Designing a nanobody against a polysaccharide pyruvyl transferase family protein

The target is a polysaccharide pyruvyl transferase family protein from Roseibacterium persicicum.

Target sequence: MTPQVRRFGPEVRFSAVRGPLTRGMVEGMPALPMGDPGILVSEIWPAASAEKAYSVGLVPHQSQVGDPLWKALNEATPASILIDLTNPDINRTFDLFSKCEMIVSTSLHGLIFADAYGIPNVWAAYRDIHPAEAFKFYDYFSSIRRRQFRRLEILHCNRNLTAISPELIDTSHFARVGEYKNRIAAAFPSHLKA

Starting nanobody, numbered sequentially along its chain: QVQLVESGGGLVQAGDSLTLSCAASGRTSSIYSTGWFRQHPGKEREFVASIKVIGSYKYYADSVKGRFTISRDDVKNMVYLQMNSLKPEDTAVYYCAADKGLFVRRLTPDADYWGQGTQVTVSS

Modelled complex:
């Protein structure tokens, strides 16, 4: 089912229906001067439960979803769940996020969604990507004043996440997430906020 | 190595409050969970409460939910258990425990480090 999308400046889709959030909304949303509207996902799909079920959600970039590395990481990591952002069941996807104590993501929107739900998260990489792709992360971090820019190099961990240093997990920007959400929400028509 | 030292135990009346403290020293940067177990006479240790460094998630045994509150102070390397509305059945030796496991959700009896225990006695 296709979500209702209302035009405001750039085209933006906020919906519980399949595919658009994972691909169309996150890839098709232009970067607004004031930040990424993906941060508003928690306002559209509030957490269904506060009860945590997983120690970590593993969120591959869409180009990596079929890579055996992710299945191997999931199998080797106690109480973990692999979250595929290309899955059209948006409600299930954000329910899974809310059930995770931590997110490890090679996807920018994996980090944005984790921040939206107030979930500690780690920027990860296992292969270098084009410098222009890396700029998306720095641009987002700058916009929300996230201070930790180092990323976990998964191949250097022997596919074992138990060695994640606490300093790779920075939640100091969480105090500013509400302000950021308000700034982004002000850029959209009020009927989309309701 | 990590050393855990409990304090704050004692004798109180039913309905009273008591605060237990756990001071951690040594290589504390490797600890991701800290919490409390208790042991009634002749029984196995049972989980009471734990708190994680990552996200400050808190876990409570059903028997203490709403009465006990766990908290931590990162600067002092302290974890506290605030025990309110104490009952005679809360009488036990309370142990501080800590674990190096990043992915341990709540503490289990297999925790890596344990304190010596502090007695809490609640009289009717």
């Amino acid at each position: 089912m296709t979500p209702q999308v209302r035009r405001f400046g750039p085209e933006v889709r906020f919906s519980a229906v399949r595919g658009p959030l994972t691909r169309g909304m996150v890839e098709g949303m232009p970067a607004l001067p004031m930040g990424d509207p993906g941060i508003l996902v928690s306002e559209i799909w509030p957490a269904a439960s506060a009860e945590k079920a997983y120690s970590v959600g593993l969120v591959p970039h869409q180009s990596q979803v079929g890579d055996p590395l992710w299945k191997a990481l999931n199998e080797a990591t106690p109480a973990s769940i692999l979250i595929d952002l290309t899955n059209p069941d948006i409600n299930r996807t954000f329910d899974l996020f809310s059930k995770c104590e931590m997110i490890v993501s090679t996807s920018l929107h994996g980090l944005i969604f984790a921040d939206a739900y107030g979930i500690p998260n780690v920027w990860a990489a296992y292969r270098d990507i084009h410098p222009a792709e890396a700029f998306k992360f720095y641009d987002y971090f700058s916009s929300i004043r996230r201070r930790q820019f180092r990323r976990l190099e998964i191949l250097h961990c022997n596919r074992n996440l138990t060695a994640i240093s606490p300093e790779l997990i920075d939640t100091s920007h969480f105090a500013r997430v509400g302000e950021y959400k308000n700034r982004i929400a002000a850029a959209f028509p009020s009927h989309l906020k309701a | 190595q990590v050393q855990l030292v409990e304090s704050g135990g004692g004798l109180v009346q039913a309905g009273d409050s008591l605060t237990l403290s756990c001071a951690a020293s040594g290589r504390t940067s490797s600890i991701y969970s800290t919490g409390w177990f208790r042991q009634h006479p002749g029984k196995e240790r049972e989980f009471v409460a734990s708190i994680k460094v990552i996200g400050s998630y808190k876990y409570y045994a059903d028997s203490v939910k709403g009465r006990f509150t766990i908290s931590r102070d990162d600067v002092k390397n302290m974890v506290y258990l605030q025990m309110n509305s104490l009952k005679p059945e809360d009488t036990a030796v309370y142990y501080c425990a800590a674990d190096k496991g990043l992915f341990v959700r709540r503490l289990t009896p297999d925790a890596d480090y344990w304190g010596q225990g502090t007695q809490v006695t609640v009289s009717s």

Every structure and every change in binding described here comes from computation, not from measurement.

We begin with Y32T in CDR1 and R105Y in CDR3, and this design is predicted to bind more weakly. The nanobody's Y32 lies against target P166 and hydrogen-bonds to the backbone of I164. Its R105 forms a salt bridge with target E101 and a hydrogen bond to the target backbone at K52. Threonine is short and tyrosine is uncharged, so either substitution could be responsible. The new complex cannot be placed reliably, and the starting sequence remains our working design.

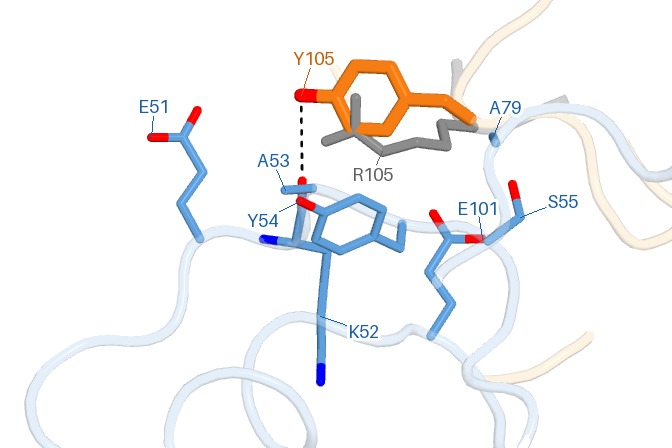
R105Y near target K52, S55 and E101, with the old side chain in gray, the new one in orange and target residues in blue. Here and below, any dashes link polar atoms that lie close in one sampled model; a bond that most other predictions lack is treated as absent in the text.

With I54R and Y57E, both in CDR2, predicted affinity decreases sharply. The nanobody's I54 rests on target P120 and I169, while Y57 lies against target K52 and E101. No convincing pose emerges for the variant. Plausibly, arginine is a poor match for a nonpolar patch, and glutamate is unwelcome beside another acid.

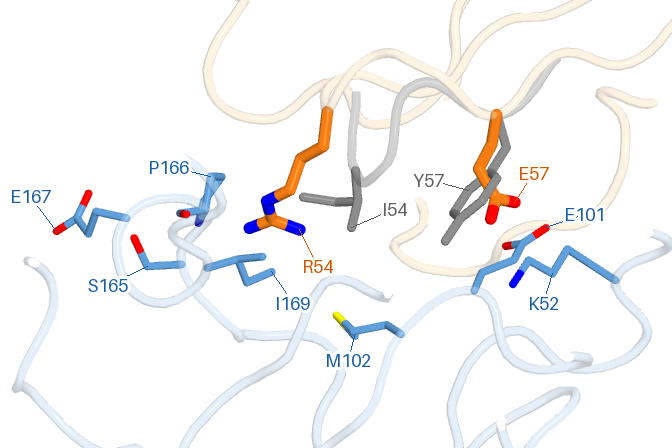
I54R and Y57E laid onto the earlier pose, near target K52, E101, P166 and I169.

Pairing I54L with G55L is predicted to diminish binding greatly, and leaves the docking uncertain. Leucine keeps position 54 hydrophobic but branches differently. The nanobody's G55 only grazes target P120, yet glycine can adopt backbone angles that strain other residues, so the loop may depend on it. We cannot separate these two effects.

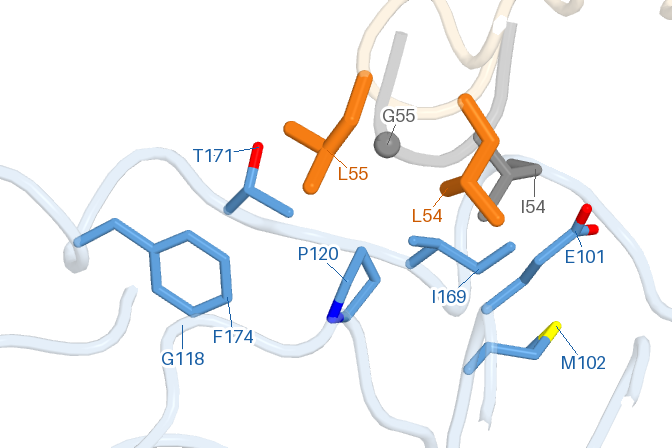
I54L and G55L near target M102, P120 and I169.

A design carrying Y59H and R105Y underperforms badly in silico. The nanobody's Y59 hydrogen-bonds to target E101, the same residue that R105 pairs with. Histidine has a shorter reach than tyrosine, so both interactions with that carboxylate may be compromised, though there is no trustworthy pose to inspect.

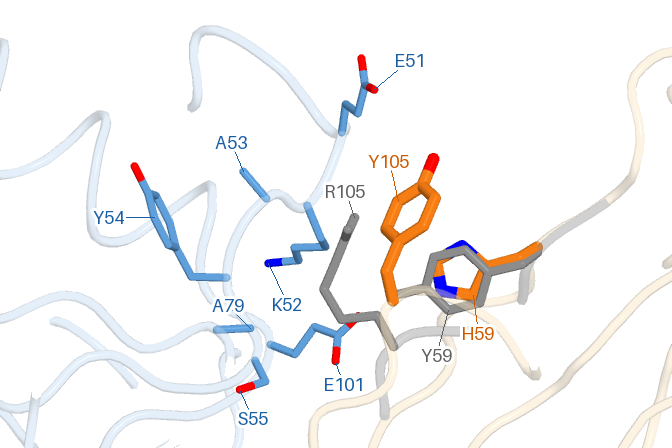
Y59H and R105Y laid onto the earlier pose, near target K52, S55 and E101.

Now take G55A with Y59A. This design is predicted to bind far more weakly, again without a dependable pose. Alanine at 59 cannot hydrogen-bond to target E101 through its side chain, and even a methyl group at 55 restricts the backbone near target P120. Either could account for the loss.

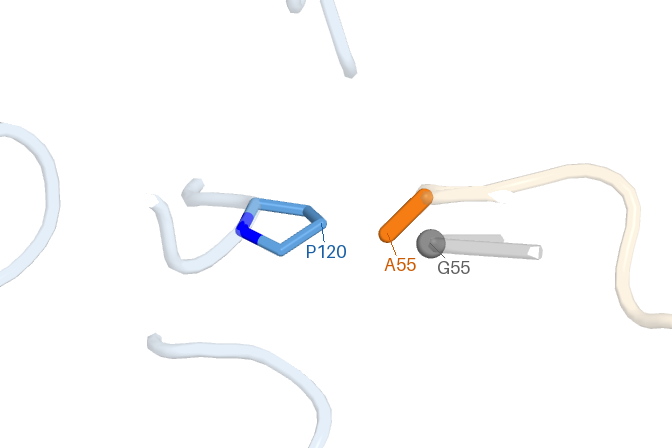
G55A beside target P120.

For Y57T and F103W, predicted affinity decreases steeply. Threonine removes a ring that lies against target K52 and E101. In CDR3, F103 fits among target S55, V56, T77, M102, L161 and T162, where tryptophan may be too bulky. The variant's placement is unresolved, so both explanations are inferences.

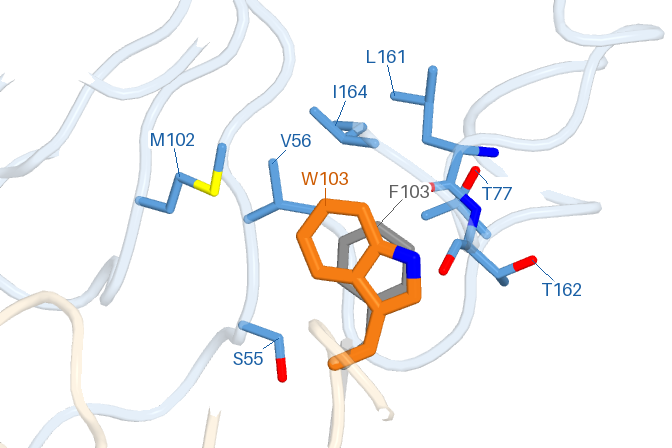
F103W among target S55, V56, T77, M102, L161 and T162.

G55N together with Y59W is predicted to diminish binding severely. Asparagine often stands in for glycine in turns, and tryptophan is aromatic like tyrosine, yet the complex has no credible pose. Tryptophan's donor sits in a different place from the tyrosine hydroxyl and may miss target E101, or position 55 may not accept a side chain.

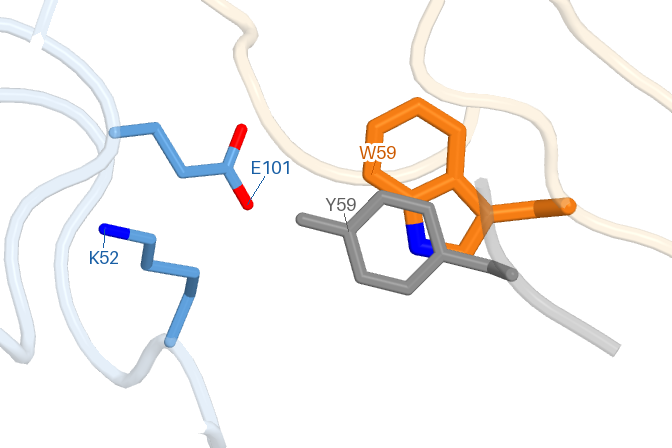
Y59W beside target K52 and E101.

When Y32W is combined with F103I, predicted affinity is essentially unchanged. W32 keeps the hydrogen bond to the backbone of target I164 and spreads over M102, I164, S165, P166 and I169. I103 gives up most of phenylalanine's contacts, touching target P78 and T162 while its backbone hydrogen-bonds to S55. The nanobody's S29 also gains a hydrogen bond to target E167. Gains and losses may cancel, and we stay with the starting sequence.

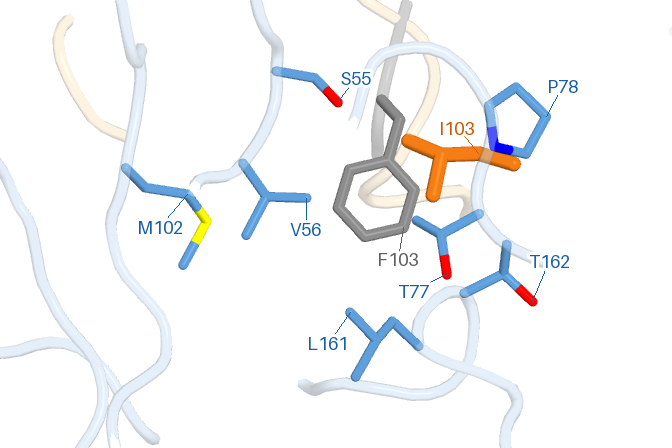
F103I near target S55, V56, P78, M102 and T162.

The design with Y32W and A111Y is predicted to bind more tightly. The larger indole ring covers target M102, I164, S165 and P166 and preserves the backbone hydrogen bond. The nanobody's I54 now reaches target M102, while its L102 and R105 shed some packing. Position 111 makes no lasting contact as alanine or tyrosine, so W32 is the likelier contributor, although it is not tested alone. Both substitutions enter the working design.

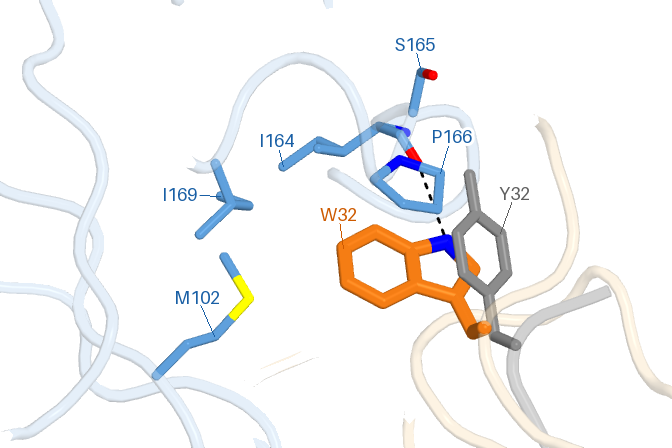
Y32W against target M102, I164, S165, P166 and I169.

On this background, S30A with Y59L underperforms by a wide margin in silico and yields no reliable pose. The nanobody's S30 only brushes target P166, whereas Y59 supplies a hydrogen bond to target E101 that leucine cannot make. That makes Y59L the stronger suspect. Every replacement of Y59 so far accompanies a large predicted loss, though always alongside another substitution.

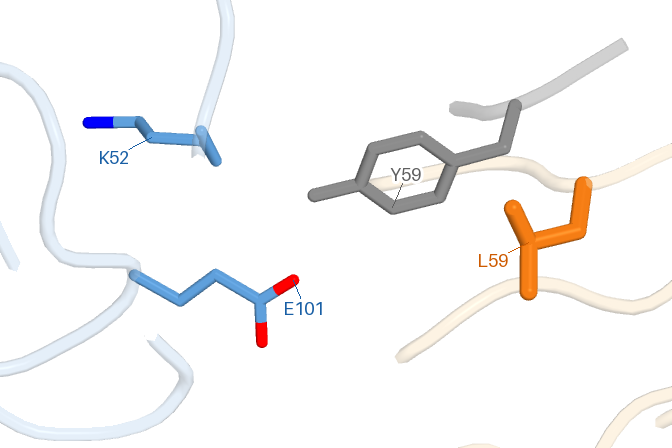
Y59L beside target K52 and E101.

Y57E, this time on its own, is predicted to bind much more weakly, with no settled pose. Here we can assign the effect. The tyrosine lies against target K52 and E101 and hydrogen-bonds to the backbone of E101. Glutamate offers neither a ring nor a side-chain donor, and repulsion from E101 probably outweighs any attraction to the target's lysine.

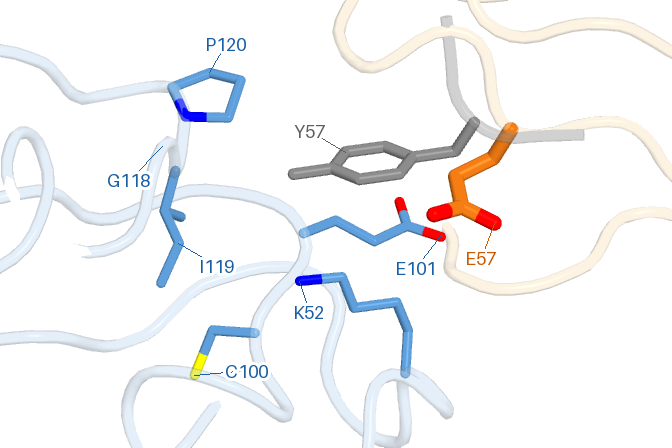
Y57E near target K52, E101 and P120.

Two CDR3 substitutions, D99S and F103T, are predicted to boost binding. In the working design, F103 rests only on target P78 and T162, and the smaller threonine rests on S55 and P78. The nanobody's L102 gains a backbone-to-backbone hydrogen bond with target T162, W32 reaches target I169, and Y59 now packs against E101. Position 99 has no steady contact before or after. The pair may let the loop settle closer, and we carry both forward.

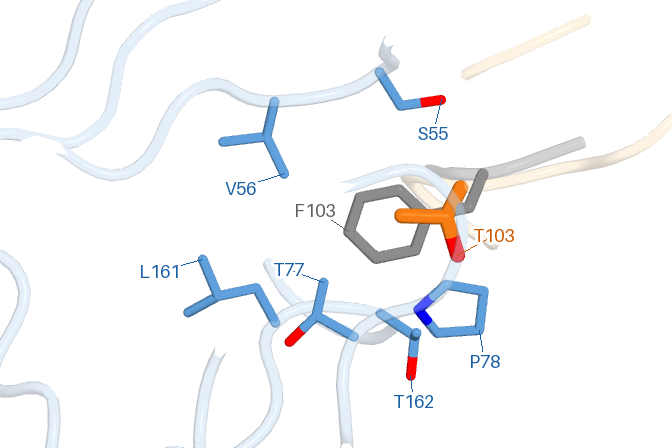
F103T near target S55, P78 and T162.

With W32Q alone, predicted affinity decreases dramatically. Tryptophan spans target M102, I164, S165, P166 and I169. Glutamine can still donate a hydrogen bond, but the variant no longer docks convincingly. This suggests that the broad ring matters, and that a donor by itself is not enough.

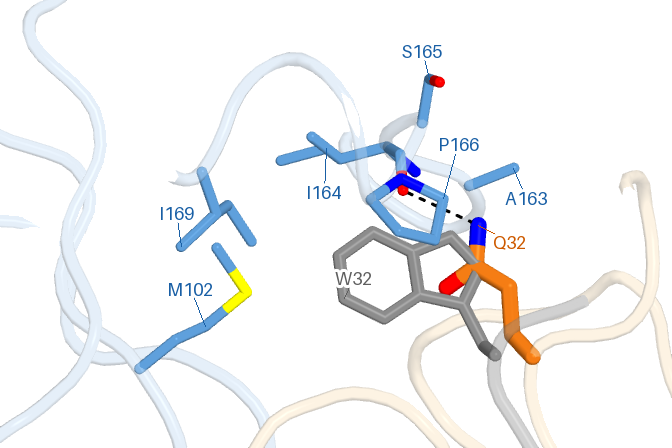
W32Q near target M102, I164, P166 and I169.

T34L combined with K100T outperforms the working design in silico. Position 34 has no persistent target contact either way, and position 100 just skims target T162 as lysine or threonine. The nanobody's V53 even loses its contact with target P166. The contacts do not explain the gain, which may arise within the nanobody. We keep both substitutions.

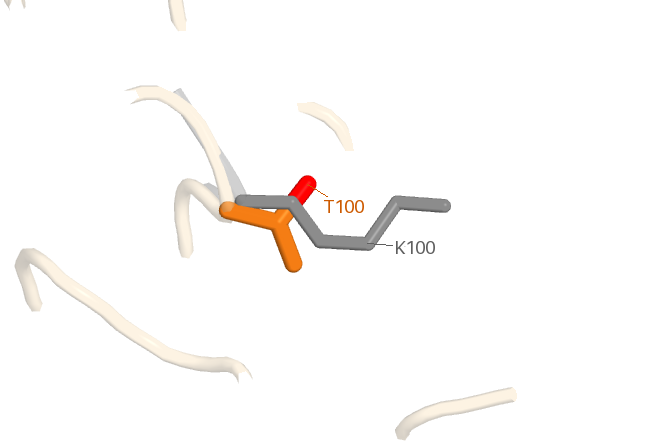
K100T, with no target residue close enough to be drawn.

Introducing K52R and L102D gives a design predicted to bind far more weakly. Arginine retains the salt bridge that the nanobody's K52 makes with target E101. But L102 nestles among target V56, M102, L161, T162 and I164, and aspartate holds none of these contacts. The pose shifts, S29 leaves target E167, and W32 loses target M102. The cost of burying a charge in a hydrophobic patch is the likely cause, though K52R may contribute.

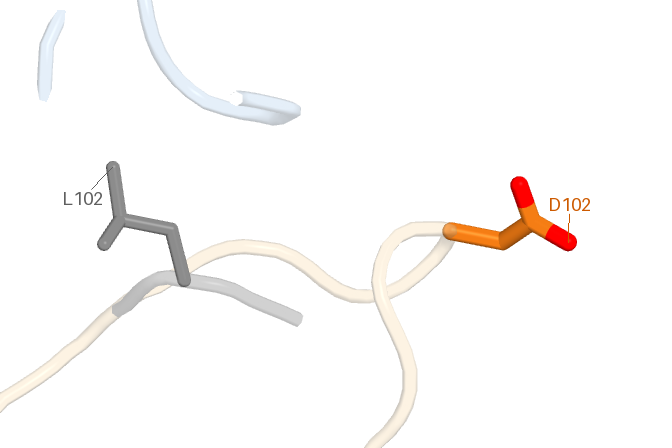
L102D, with the old binder laid onto the new pose and no target residue close enough to be drawn.

The single substitution G101S is predicted to boost binding. Glycine and serine both make only glancing contact with target T162, so the contacts offer no explanation. Serine might steady CDR3 next to the nanobody's L102. It joins the working design.

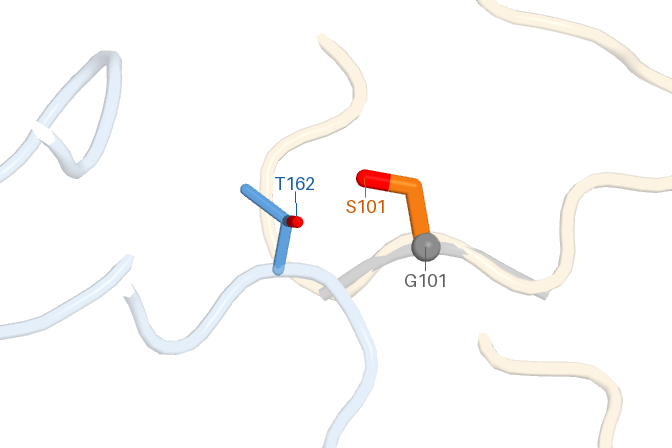
G101S beside target T162.

That design is the best overall. It carries Y32W, T34L, D99S, K100T, G101S, F103T and A111Y, has a confidently modelled interface, and is predicted to bind far more tightly than the starting nanobody.

Final sequence: QVQLVESGGGLVQAGDSLTLSCAASGRTSSIWSLGWFRQHPGKEREFVASIKVIGSYKYYADSVKGRFTISRDDVKNMVYLQMNSLKPEDTAVYYCAASTSLTVRRLTPDYDYWGQGTQVTVSS

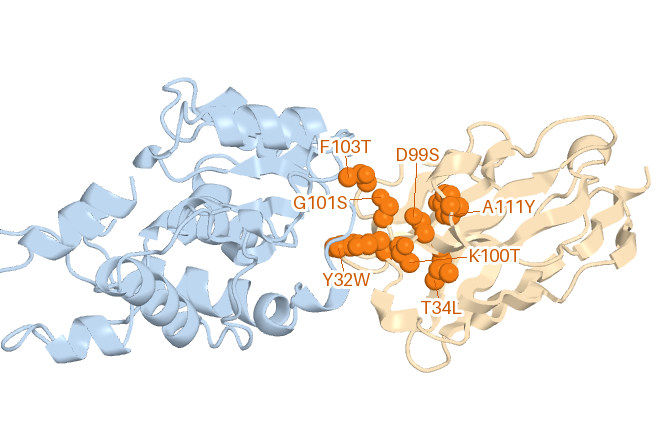
The whole final complex, with the target in pale blue, the nanobody in pale orange and side chains that differ from the start as orange spheres.

So what does this target want from a binder? The predictions favor hydrophobic cover for the surface around its M102, I164, P166 and I169. On the nanobody, that means tryptophan at 32, with its hydrogen bond to the target backbone, isoleucine at 54 against target P120, P166 and I169, and leucine at 102 against target V56, M102 and L161.

Around target E101, the predictions favor a positive charge at nanobody position 52 and tyrosines at 57 and 59, which supply both packing and hydrogen bonds. R105 ends up resting on target A79 without its original salt bridge, so its role is less certain. Position 103 does not need a ring, and threonine serves beside target S55, P78 and T162. Substitutions with little or no target contact, at 34, 99, 100, 101 and 111, also appear in favored designs, though only G101S is shown to help by itself.

The clearest things to avoid are glutamate at 57 and glutamine at 32. On the evidence of paired substitutions, the predictions also argue against a charge at 54 or 102, and against replacing G55 or Y59.